Client: What is the target, and where is its site?

Consultant: It is a helix-turn-helix transcriptional regulator from Alcaligenaceae, possibly just one domain. The site spans helices and loops toward its C-terminal end.

Client: Here is the target sequence: MTTQETTTTNSANHNSKGDLLLARYARNCIEQHYGKLQSLSDLAALLRTDPALLDCAVQKVCGKNVASLLAETRFLAAQRLLVQSSLTLNEISAAVGFEHTSEFAVAFHDYVGVNPWSFRQSPYHEIIHVIQGDMF

And the starting antibody Fv, with each chain numbered sequentially: VH: EVQLVESGGGLVQPGGSLRLSCAASGFTSKYSIVHWVRQSPGKGLEWVARISTGRGITRYADSVKGRFTISADTSKNTAYLQMNSLRAEDTAIYYCSRLFYGDDDQTDYWGQGTLVTVSS VL: DIQMTQSPILLSASVGDRVTITCRASQDVRYDVAWYQQRTNGSPRLLIYSANRLQSGVPSRFSGSRSGTDFTLTISSLQPEDEADYYCQQDYGSPSTFGAGTKVEIK

Folding the sequences together gives this model.
């Protein structure tokens, strides 16, 4: 994983306070509503801001666009539900905002690198952040 | 009933090319993971490549990277393996398989295989 | 590459016997192990996925288990139709890899 914290401290100084605040609001909103938000446009409407400005701010501050941030949040939530509950794959899929269970399950395997049942059974229920940089 | 049919195998000289097809029928989900797996007397079963048919994410075995390309045409329910710069060690029966996720299970289907022979 | 060391290579048993086949992964693969059956002139058929989940339509005499990096396929009461080659596969690491196989013969 490449981090910009040590080498890009001066680059981060170019983010406006408006960008920082907007990105914070976006992250909080995604965390609260990831199960219902489906797009950048949905988020922009909820935050009453222009989608292009929102996506730009999120990219600058978080290092990824809104779509990627939403996807990451959904798969982190899915991992928690697999560990903390006995919900079926269908129930988890619906809870994290996927219309089709098969779409969710394939994406989980691609995104996390393990199938959902193997993840649930692992004695090491470590949350996995595996989407970054592996977009093929 | 889900059925997978591989085709496109045959005899080819080293350095040649072949395109394998894996046509699927009888399933209700367009979201699956397709694998190509080959089997030879000297190596047993060997995974070759995979593609997710929703996102198109691909992975390859090191032995075929740069020479083989996996792809899928969801409108035809068909996956392909383009094999270039073929070598004698690529000789094998090539199977496709499709992995489907259900509500609380998974199901895996395999075709009957297609023979690829790379020989002078 | 993660190696899957499968044993035994050949197993000869009688109908009704309990049969156990083992795979050891060279490193942690969590529960991402599958077991396949391949009859003579046939294609592989999934028996067990995620180490211990039985594929739909597979007889309940088949089961799988995990202990660390050791994985086991068990046939509780061998039937004539179980004569086949059996393979384990890990799909946790890239590339995915198979064991060398176990041939099960009926005496």
């Amino acid at each position: 994983m490449t981090t910009q914290e040590t080498t890009t401290t001066n680059s981060a100084n170019h983010n406006s306070k408006g960008d920082l605040l907007l990105a914070r609001y976006a992250r909080n909103c995604i965390e609260q509503h990831y199960g219902k938000l489906q797009s950048l446009s949905d988020l922009a409407a909820l935050l009453r801001t222009d989608p292009a400005l929102l996506d730009c701010a999120v990219q600058k501050v978080c290092g990824k666009n809104v779509a990627s941030l939403l996807a990451e949040t959904r798969f982190l939530a899915a991992q928690r539900l697999l560990v903390q509950s006995s919900l079926t794959l269908n129930e988890i899929s619906a809870a994290v905002g996927f219309e089709h269970t098969s779409e969710f399950a394939v994406a989980f395997h691609d995104y996390v690198g393990v199938n959902p049942w193997s993840f649930r059974q692992s004695p090491y229920h470590e949350i996995i952040h595996v989407i970054q940089g592996d977009m093929f | 009933e889900v059925q997978l049919v591989e085709s496109g195998g045959g005899l080819v000289q080293p350095g040649g090319s072949l395109r394998l097809s894996c046509a699927a029928s009888g399933f209700t989900s367009k979201y699956s993971i397709v694998h190509w797996v080959r089997q030879s007397p000297g190596k047993g079963l060997e995974w070759v490549a995979r593609i997710s048919t929703g996102r198109g994410i691909t992975r390859y075995a090191d032995s075929v990277k740069g020479r083989f390309t996996i792809s899928a045409d969801t409108s035809k329910n068909t996956a392909y393996l383009q094999m270039n710069s073929l070598r004698a060690e690529d000789t094998a029966i090539y199977y496709c398989s499709r992995l489907f996720y259900g509500d609380d299970d998974q199901t895996d289907y395999w075709g009957q295989g297609t023979l690829v022979t790379v020989s002078s | 590459d993660i190696q899957m060391t499968q044993s035994p290579i050949l197993l000869s048993a009688s109908v009704g016997d309990r049969v156990t086949i083992t795979c050891r992964a060279s490193q942690d693969v969590r529960y991402d192990v599958a077991w396949y059956q391949q009859r003579t002139n046939g294609s592989p058929r999934l028996l067990i996925y995620s180490a211990n989940r039985l594929q739909s339509g597979v007889p309940s005499r088949f089961s799988g288990s995990r202990s660390g990096t050791d994985f086991t396929l068990t046939i509780s009461s061998l039937q004539p139709e179980d004569e086949a080659d059996y393979y384990c596969q890990q799909d946790y690491g890239s590339p995915s890899t198979f064991g060398a196989g176990t041939k099960v013969e009926i005496k």

Consultant: The structures and binding outcomes here are computational estimates, and none has been measured. Each variant is compared with the parent sequence, the best design so far.

Client: What happens with light-chain arginine 30 to leucine and aspartate 32 to glutamate?

Consultant: The ranking holds about level, so the parent sequence stays. In CDR-L1, Leu30 rests against target Glu126, where arginine only skims the surface. The longer Glu32 keeps hydrogen bonds to target Asn115 and Ser118 and reaches the Asn115 backbone.

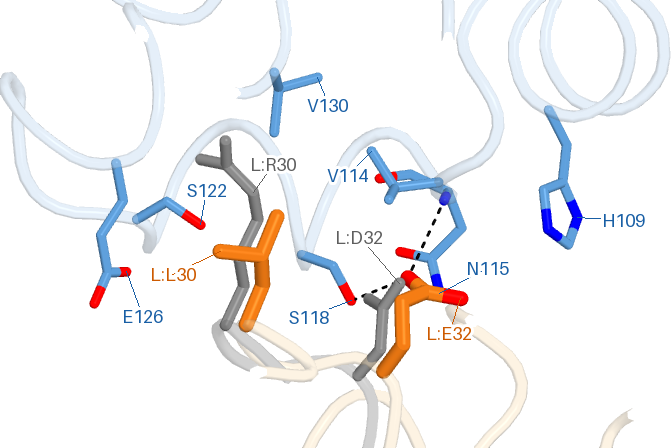
Light-chain arginine 30 to leucine and aspartate 32 to glutamate near target Asn115, Ser118 and Glu126, with old side chains gray, new ones orange and target residues blue. Here and below, any dashes link polar atoms that lie close in one sampled model; a bond that most other predictions lack is treated as absent in the text.

Client: And heavy-chain glutamine 106 to leucine with light-chain aspartate 32 to glutamate?

Consultant: Predicted affinity is essentially unchanged, and neither edit is kept. Glu32 again reaches the target's Asn115 backbone, while CDR-H3 Leu106 only grazes target Trp117, which glutamine packs against.

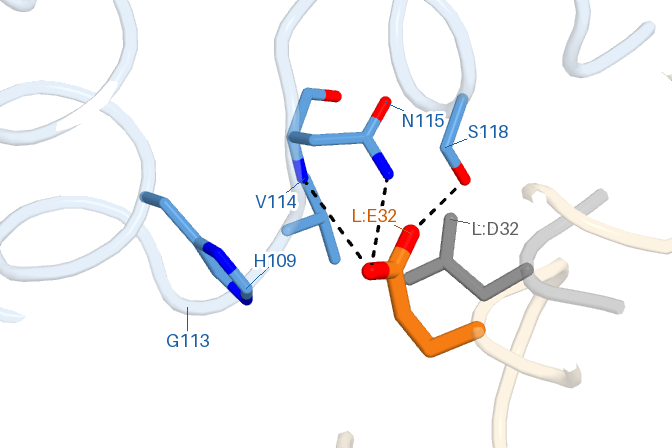
Light-chain aspartate 32 to glutamate beside target Val114, Asn115 and Ser118.

Client: How about heavy-chain isoleucine 33 to valine with light-chain arginine 30 to leucine?

Consultant: This ranks worse and is dropped. In CDR-H1, the shorter Val33 keeps target Val106 but loses His109. Leu30 settles against target Val114, and light-chain Asp32 shifts a hydrogen bond from target Ser118 to the Asn115 backbone. The lost packing may matter, though neither edit is isolated.

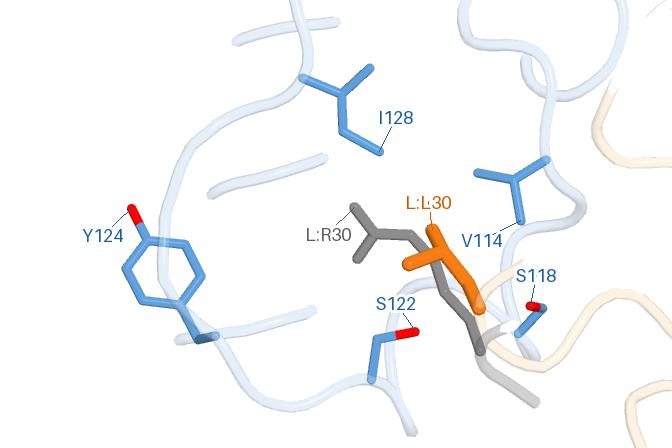
Light-chain arginine 30 to leucine near target Val114, Ser122 and Ile128.

Client: What about heavy-chain tyrosine 31 to serine and aspartate 103 to asparagine?

Consultant: The modelled interface deteriorates, so both are discarded. Tyr31's ring covers target His100, Ser102 and Glu103, whereas little serine meets Glu103 and Val106. In CDR-H3, Asn103 still touches target Asn90 but loses the backbone hydrogen bonds to Leu89 and Asn90. Either loss could be responsible.

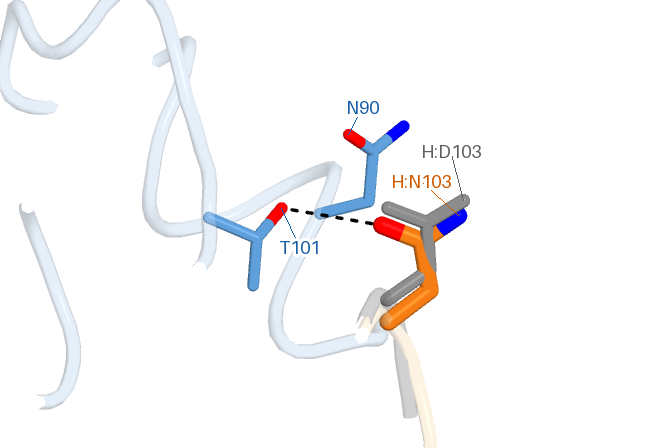
Heavy-chain aspartate 103 to asparagine beside target Asn90 and Thr101.

Client: Suppose the light chain takes aspartate 32 to glutamate, serine 94 to glycine and proline 95 to lysine?

Consultant: That ranks better and becomes the parent sequence. Glu32 bonds as before, while in CDR-L3 Gly94 brushes the target and Lys95, like proline, makes no lasting contact. Target His109 exchanges its hydrogen bond with heavy-chain Tyr101 for bonds with heavy-chain Arg50 and light-chain Asp91. Since Glu32's earlier pairings rank level, a more flexible CDR-L3 may be contributing.

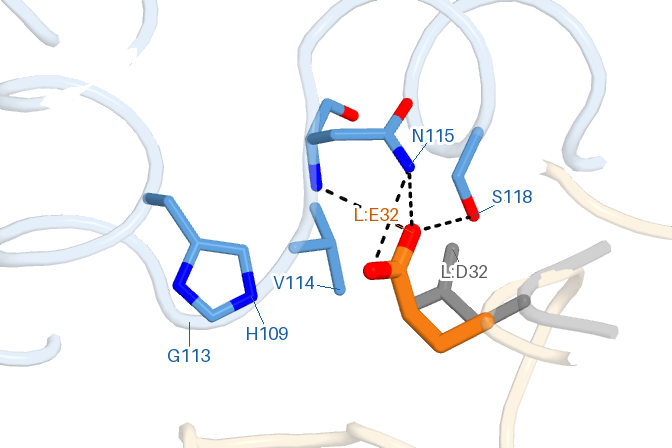
Light-chain aspartate 32 to glutamate among target His109, Asn115 and Ser118.

Client: On that background, what do heavy-chain glutamine 106 to leucine and light-chain arginine 30 to leucine do?

Consultant: Predicted affinity rises, and both are carried forward. The leucines themselves explain little: Leu106 just brushes target Trp117, and Leu30 loosens arginine's contact with Ile128. Nearby, light-chain Glu32 gains a hydrogen bond to target His109, and light-chain Ser50 engages Trp117 and Ser118. Neither leucine brings a gain in earlier pairings, so context probably matters.

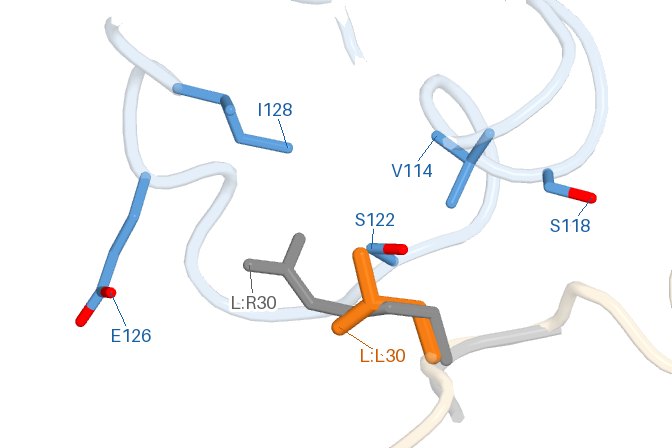
Light-chain arginine 30 to leucine near target Val114, Ser122 and Ile128.

Client: What of heavy-chain arginine 50 to lysine, with light-chain tyrosine 31 to aspartate and serine 50 to asparagine?

Consultant: It ranks far lower, leaving the parent sequence in place. In CDR-H2, Lys50 loses the salt bridge to target Asp110 and the hydrogen bond to His109, perhaps because it lacks arginine's reach and forked tip. Asp31 gives up the ring's packing on target Gln121 and Ser122, and CDR-L2 Asn50 loses a backbone hydrogen bond to Gln121. The blame cannot be divided.

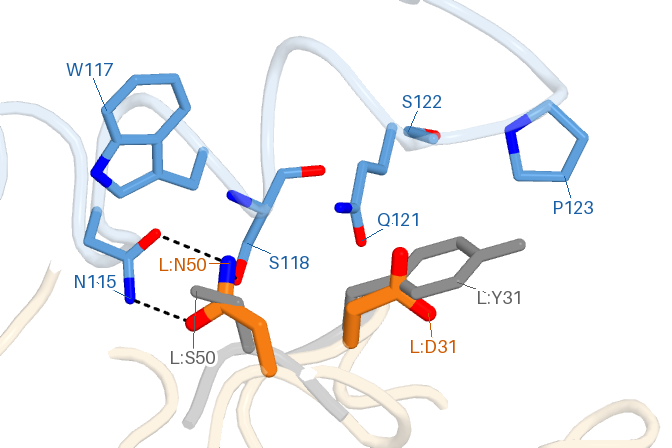
Light-chain serine 50 to asparagine and tyrosine 31 to aspartate near target Ser118, Gln121 and Ser122.

Client: And heavy-chain tyrosine 31 to tryptophan with light-chain glycine 93 to serine?

Consultant: The rank hardly moves, so neither is adopted. Trp31 covers target Ser102 and Glu103 as tyrosine does, suggesting either ring serves. Ser93 preserves the hydrogen bond to target Gly113, which uses only backbone atoms.

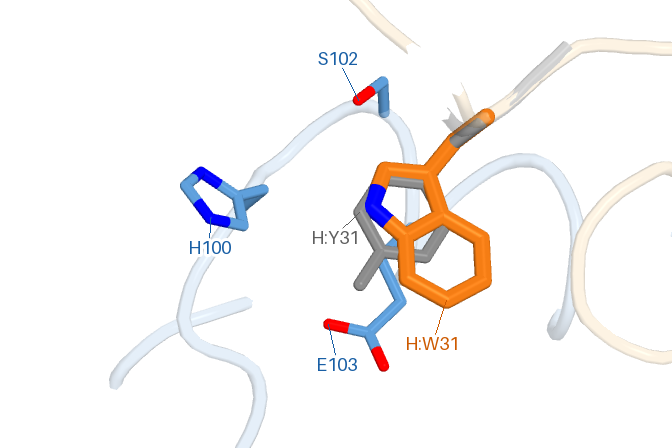
Heavy-chain tyrosine 31 to tryptophan beside target His100, Ser102 and Glu103.

Client: How do heavy-chain glycine 102 to glutamate and leucine 106 to threonine fare with light-chain tyrosine 49 to phenylalanine?

Consultant: They perform about as well in silico, and the parent sequence stands. Heavy-chain positions 102 and 106 remain marginal contacts. Framework Phe49 still lies against target Trp117, so the hydroxyl seems dispensable. Elsewhere, new hydrogen bonds to target Ser102 may offset heavy-chain Arg50's lost bond to His109.

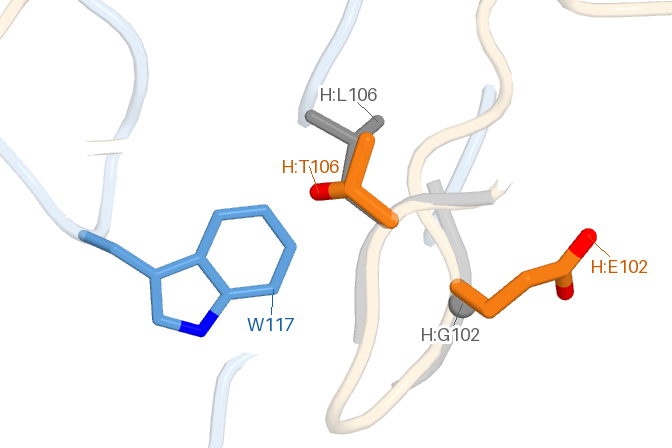
Heavy-chain glycine 102 to glutamate and leucine 106 to threonine near target Trp117.

Client: What follows from heavy-chain tyrosine 31 to lysine, arginine 59 to proline and tyrosine 101 to tryptophan?

Consultant: Predicted affinity falls sharply, and all are dropped. Lys31 keeps target Glu103 but loses Ser102. Pro59 gives up a faint contact with target Asp110 and may strain the backbone. In CDR-H3, the bulkier Trp101 reaches target Leu89 and Ser102 but leaves Val106. Any of these could contribute.

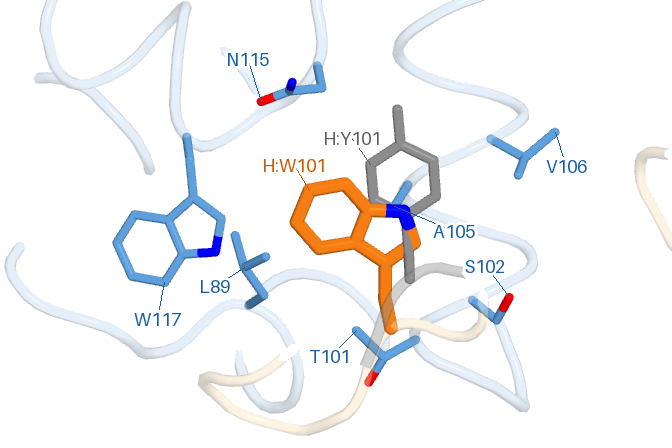
Heavy-chain tyrosine 101 to tryptophan among target Leu89, Ala105, Val106 and Trp117.

Client: What about heavy-chain arginine 55 to serine with light-chain tyrosine 92 to methionine?

Consultant: The modelled interface improves, making this the parent sequence. In CDR-H2, Ser55 gives up arginine's packing on target Ala107, while flexible, nonpolar Met92 takes over tyrosine's contact with Val114. Light-chain Asp28 now meets target Val130, despite nearing the like-charged Glu126, and light-chain Leu30 settles on Ser122. The gain may come from this repacking, with neither edit separately credited.

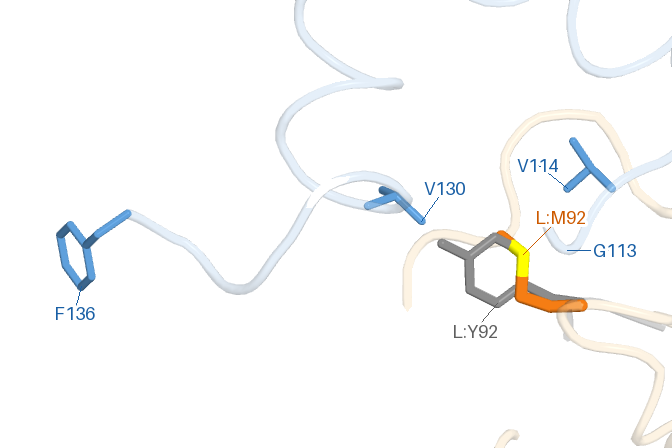
Light-chain tyrosine 92 to methionine near target Val114 and Val130.

Client: And heavy-chain arginine 50 to aspartate with light-chain aspartate 91 to glutamate?

Consultant: This underperforms heavily in silico and is set aside. Asp50 loses both target His109 and Asp110, and its negative charge would be expected to repel the latter. Glu91 keeps its backbone hydrogen bond to His109 but loses the side-chain one. Both Arg50 replacements accompany large drops, suggesting the salt bridge matters, though neither comes alone.

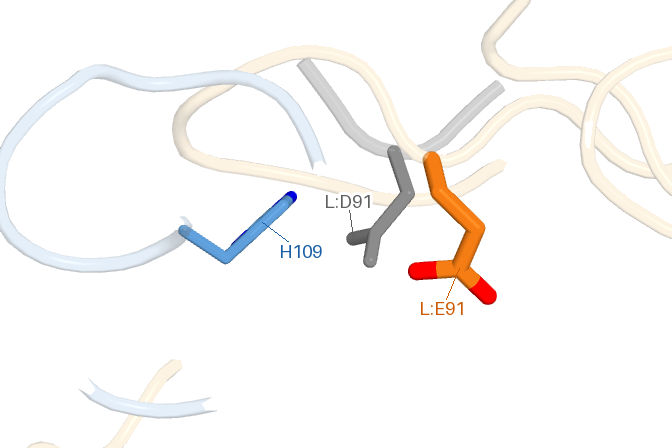
Light-chain aspartate 91 to glutamate beside target His109.

Client: What happens with heavy-chain tyrosine 101 to tryptophan and light-chain arginine 53 to glutamine?

Consultant: It ranks lower, so the parent sequence remains. Trp101 again trades target Val106 for Ser102, hinting that tyrosine fits this patch better. In CDR-L2, Gln53 loses arginine's contact with target Trp117, an aromatic surface suited to a long cationic side chain.

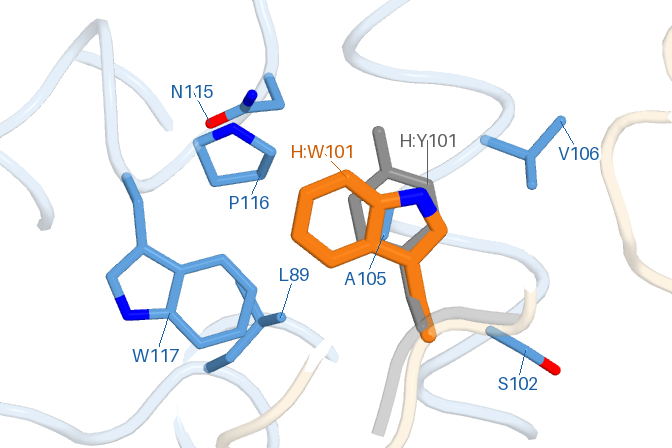
Heavy-chain tyrosine 101 to tryptophan among target Ser102, Val106 and Trp117.

Client: How about light-chain glutamate 32 to threonine and arginine 53 to histidine?

Consultant: Predicted affinity falls, and neither is kept. Thr32 still touches target Val114 but loses the hydrogen bonds to His109, Asn115 and Ser118, probably for want of reach and a carboxylate. His53 retains target Trp117 and adds Gln121, so threonine is the likelier cause.

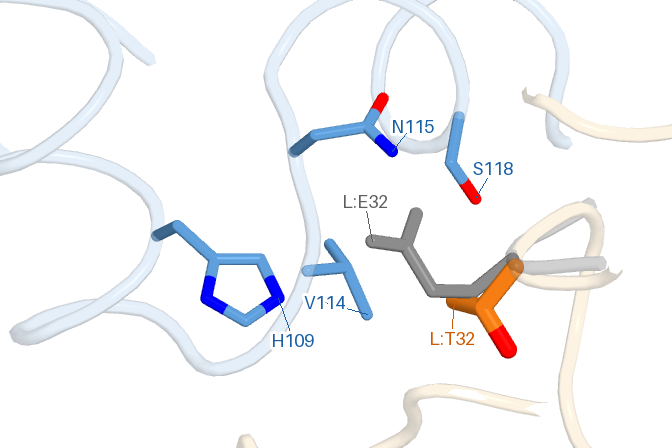
Light-chain glutamate 32 to threonine near target His109, Asn115 and Ser118.

Client: And light-chain leucine 30 to tryptophan with glutamate 32 to threonine?

Consultant: That ranks far worse and is rejected. Thr32 forfeits the same hydrogen bonds. Trp30 leaves target Glu126, Val130 and Ile131 for Val114, Phe119 and Ile128, and light-chain Arg66 loses its salt bridge to Glu126. The steeper drop suggests the bulky ring adds a cost.

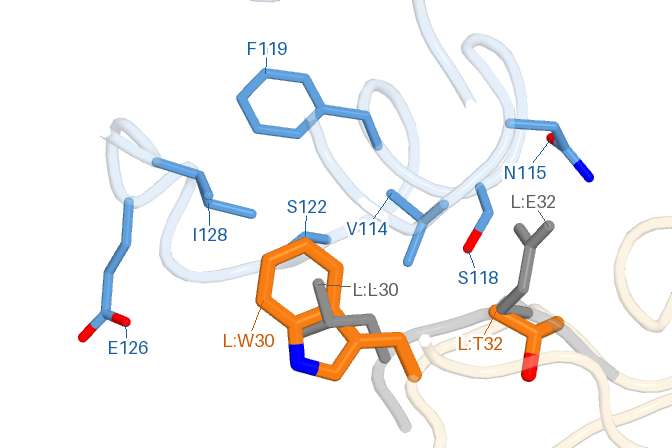
Light-chain leucine 30 to tryptophan and glutamate 32 to threonine near target Asn115, Phe119 and Glu126.

Client: Which design is best overall?

Consultant: The variant that introduces heavy-chain Ser55 and light-chain Met92. It also carries heavy-chain Leu106 and light-chain Leu30, Glu32, Gly94 and Lys95, and ranks far better than the start, with a confidently predicted interface.

Its sequence is: VH: EVQLVESGGGLVQPGGSLRLSCAASGFTSKYSIVHWVRQSPGKGLEWVARISTGSGITRYADSVKGRFTISADTSKNTAYLQMNSLRAEDTAIYYCSRLFYGDDDLTDYWGQGTLVTVSS VL: DIQMTQSPILLSASVGDRVTITCRASQDVLYEVAWYQQRTNGSPRLLIYSANRLQSGVPSRFSGSRSGTDFTLTISSLQPEDEADYYCQQDMGGKSTFGAGTKVEIK

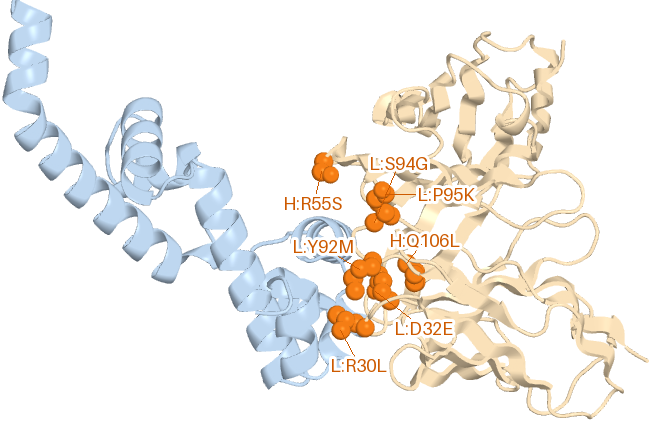
The whole final complex, with the target pale blue, the binder pale orange and side chains differing from the start as orange spheres.

Client: So what does this target want from a binder?

Consultant: With the caveat that the edits come in groups, the predictions favor a polar core around target His109, Asp110, Asn115 and Ser118, served by heavy-chain Arg50 and light-chain Glu32, Ser50 and Asp91. Heavy-chain Asp103 suits the target backbone at Leu89 and Asn90.

Around that core, they favor aromatic cover: heavy-chain Tyr101 on target Val106 and Trp117, a ring at heavy-chain 31 on Ser102 and Glu103, light-chain Tyr31 on Gln121 and Ser122, and a ring at light-chain 49 on Trp117. Moderate nonpolar side chains suit light-chain 30 and 92, by target Val130 and Val114 respectively.

They argue against replacing heavy-chain Arg50, threonine at light-chain 32, removing the ring at either chain's position 31, and tryptophan at heavy-chain 101 or light-chain 30.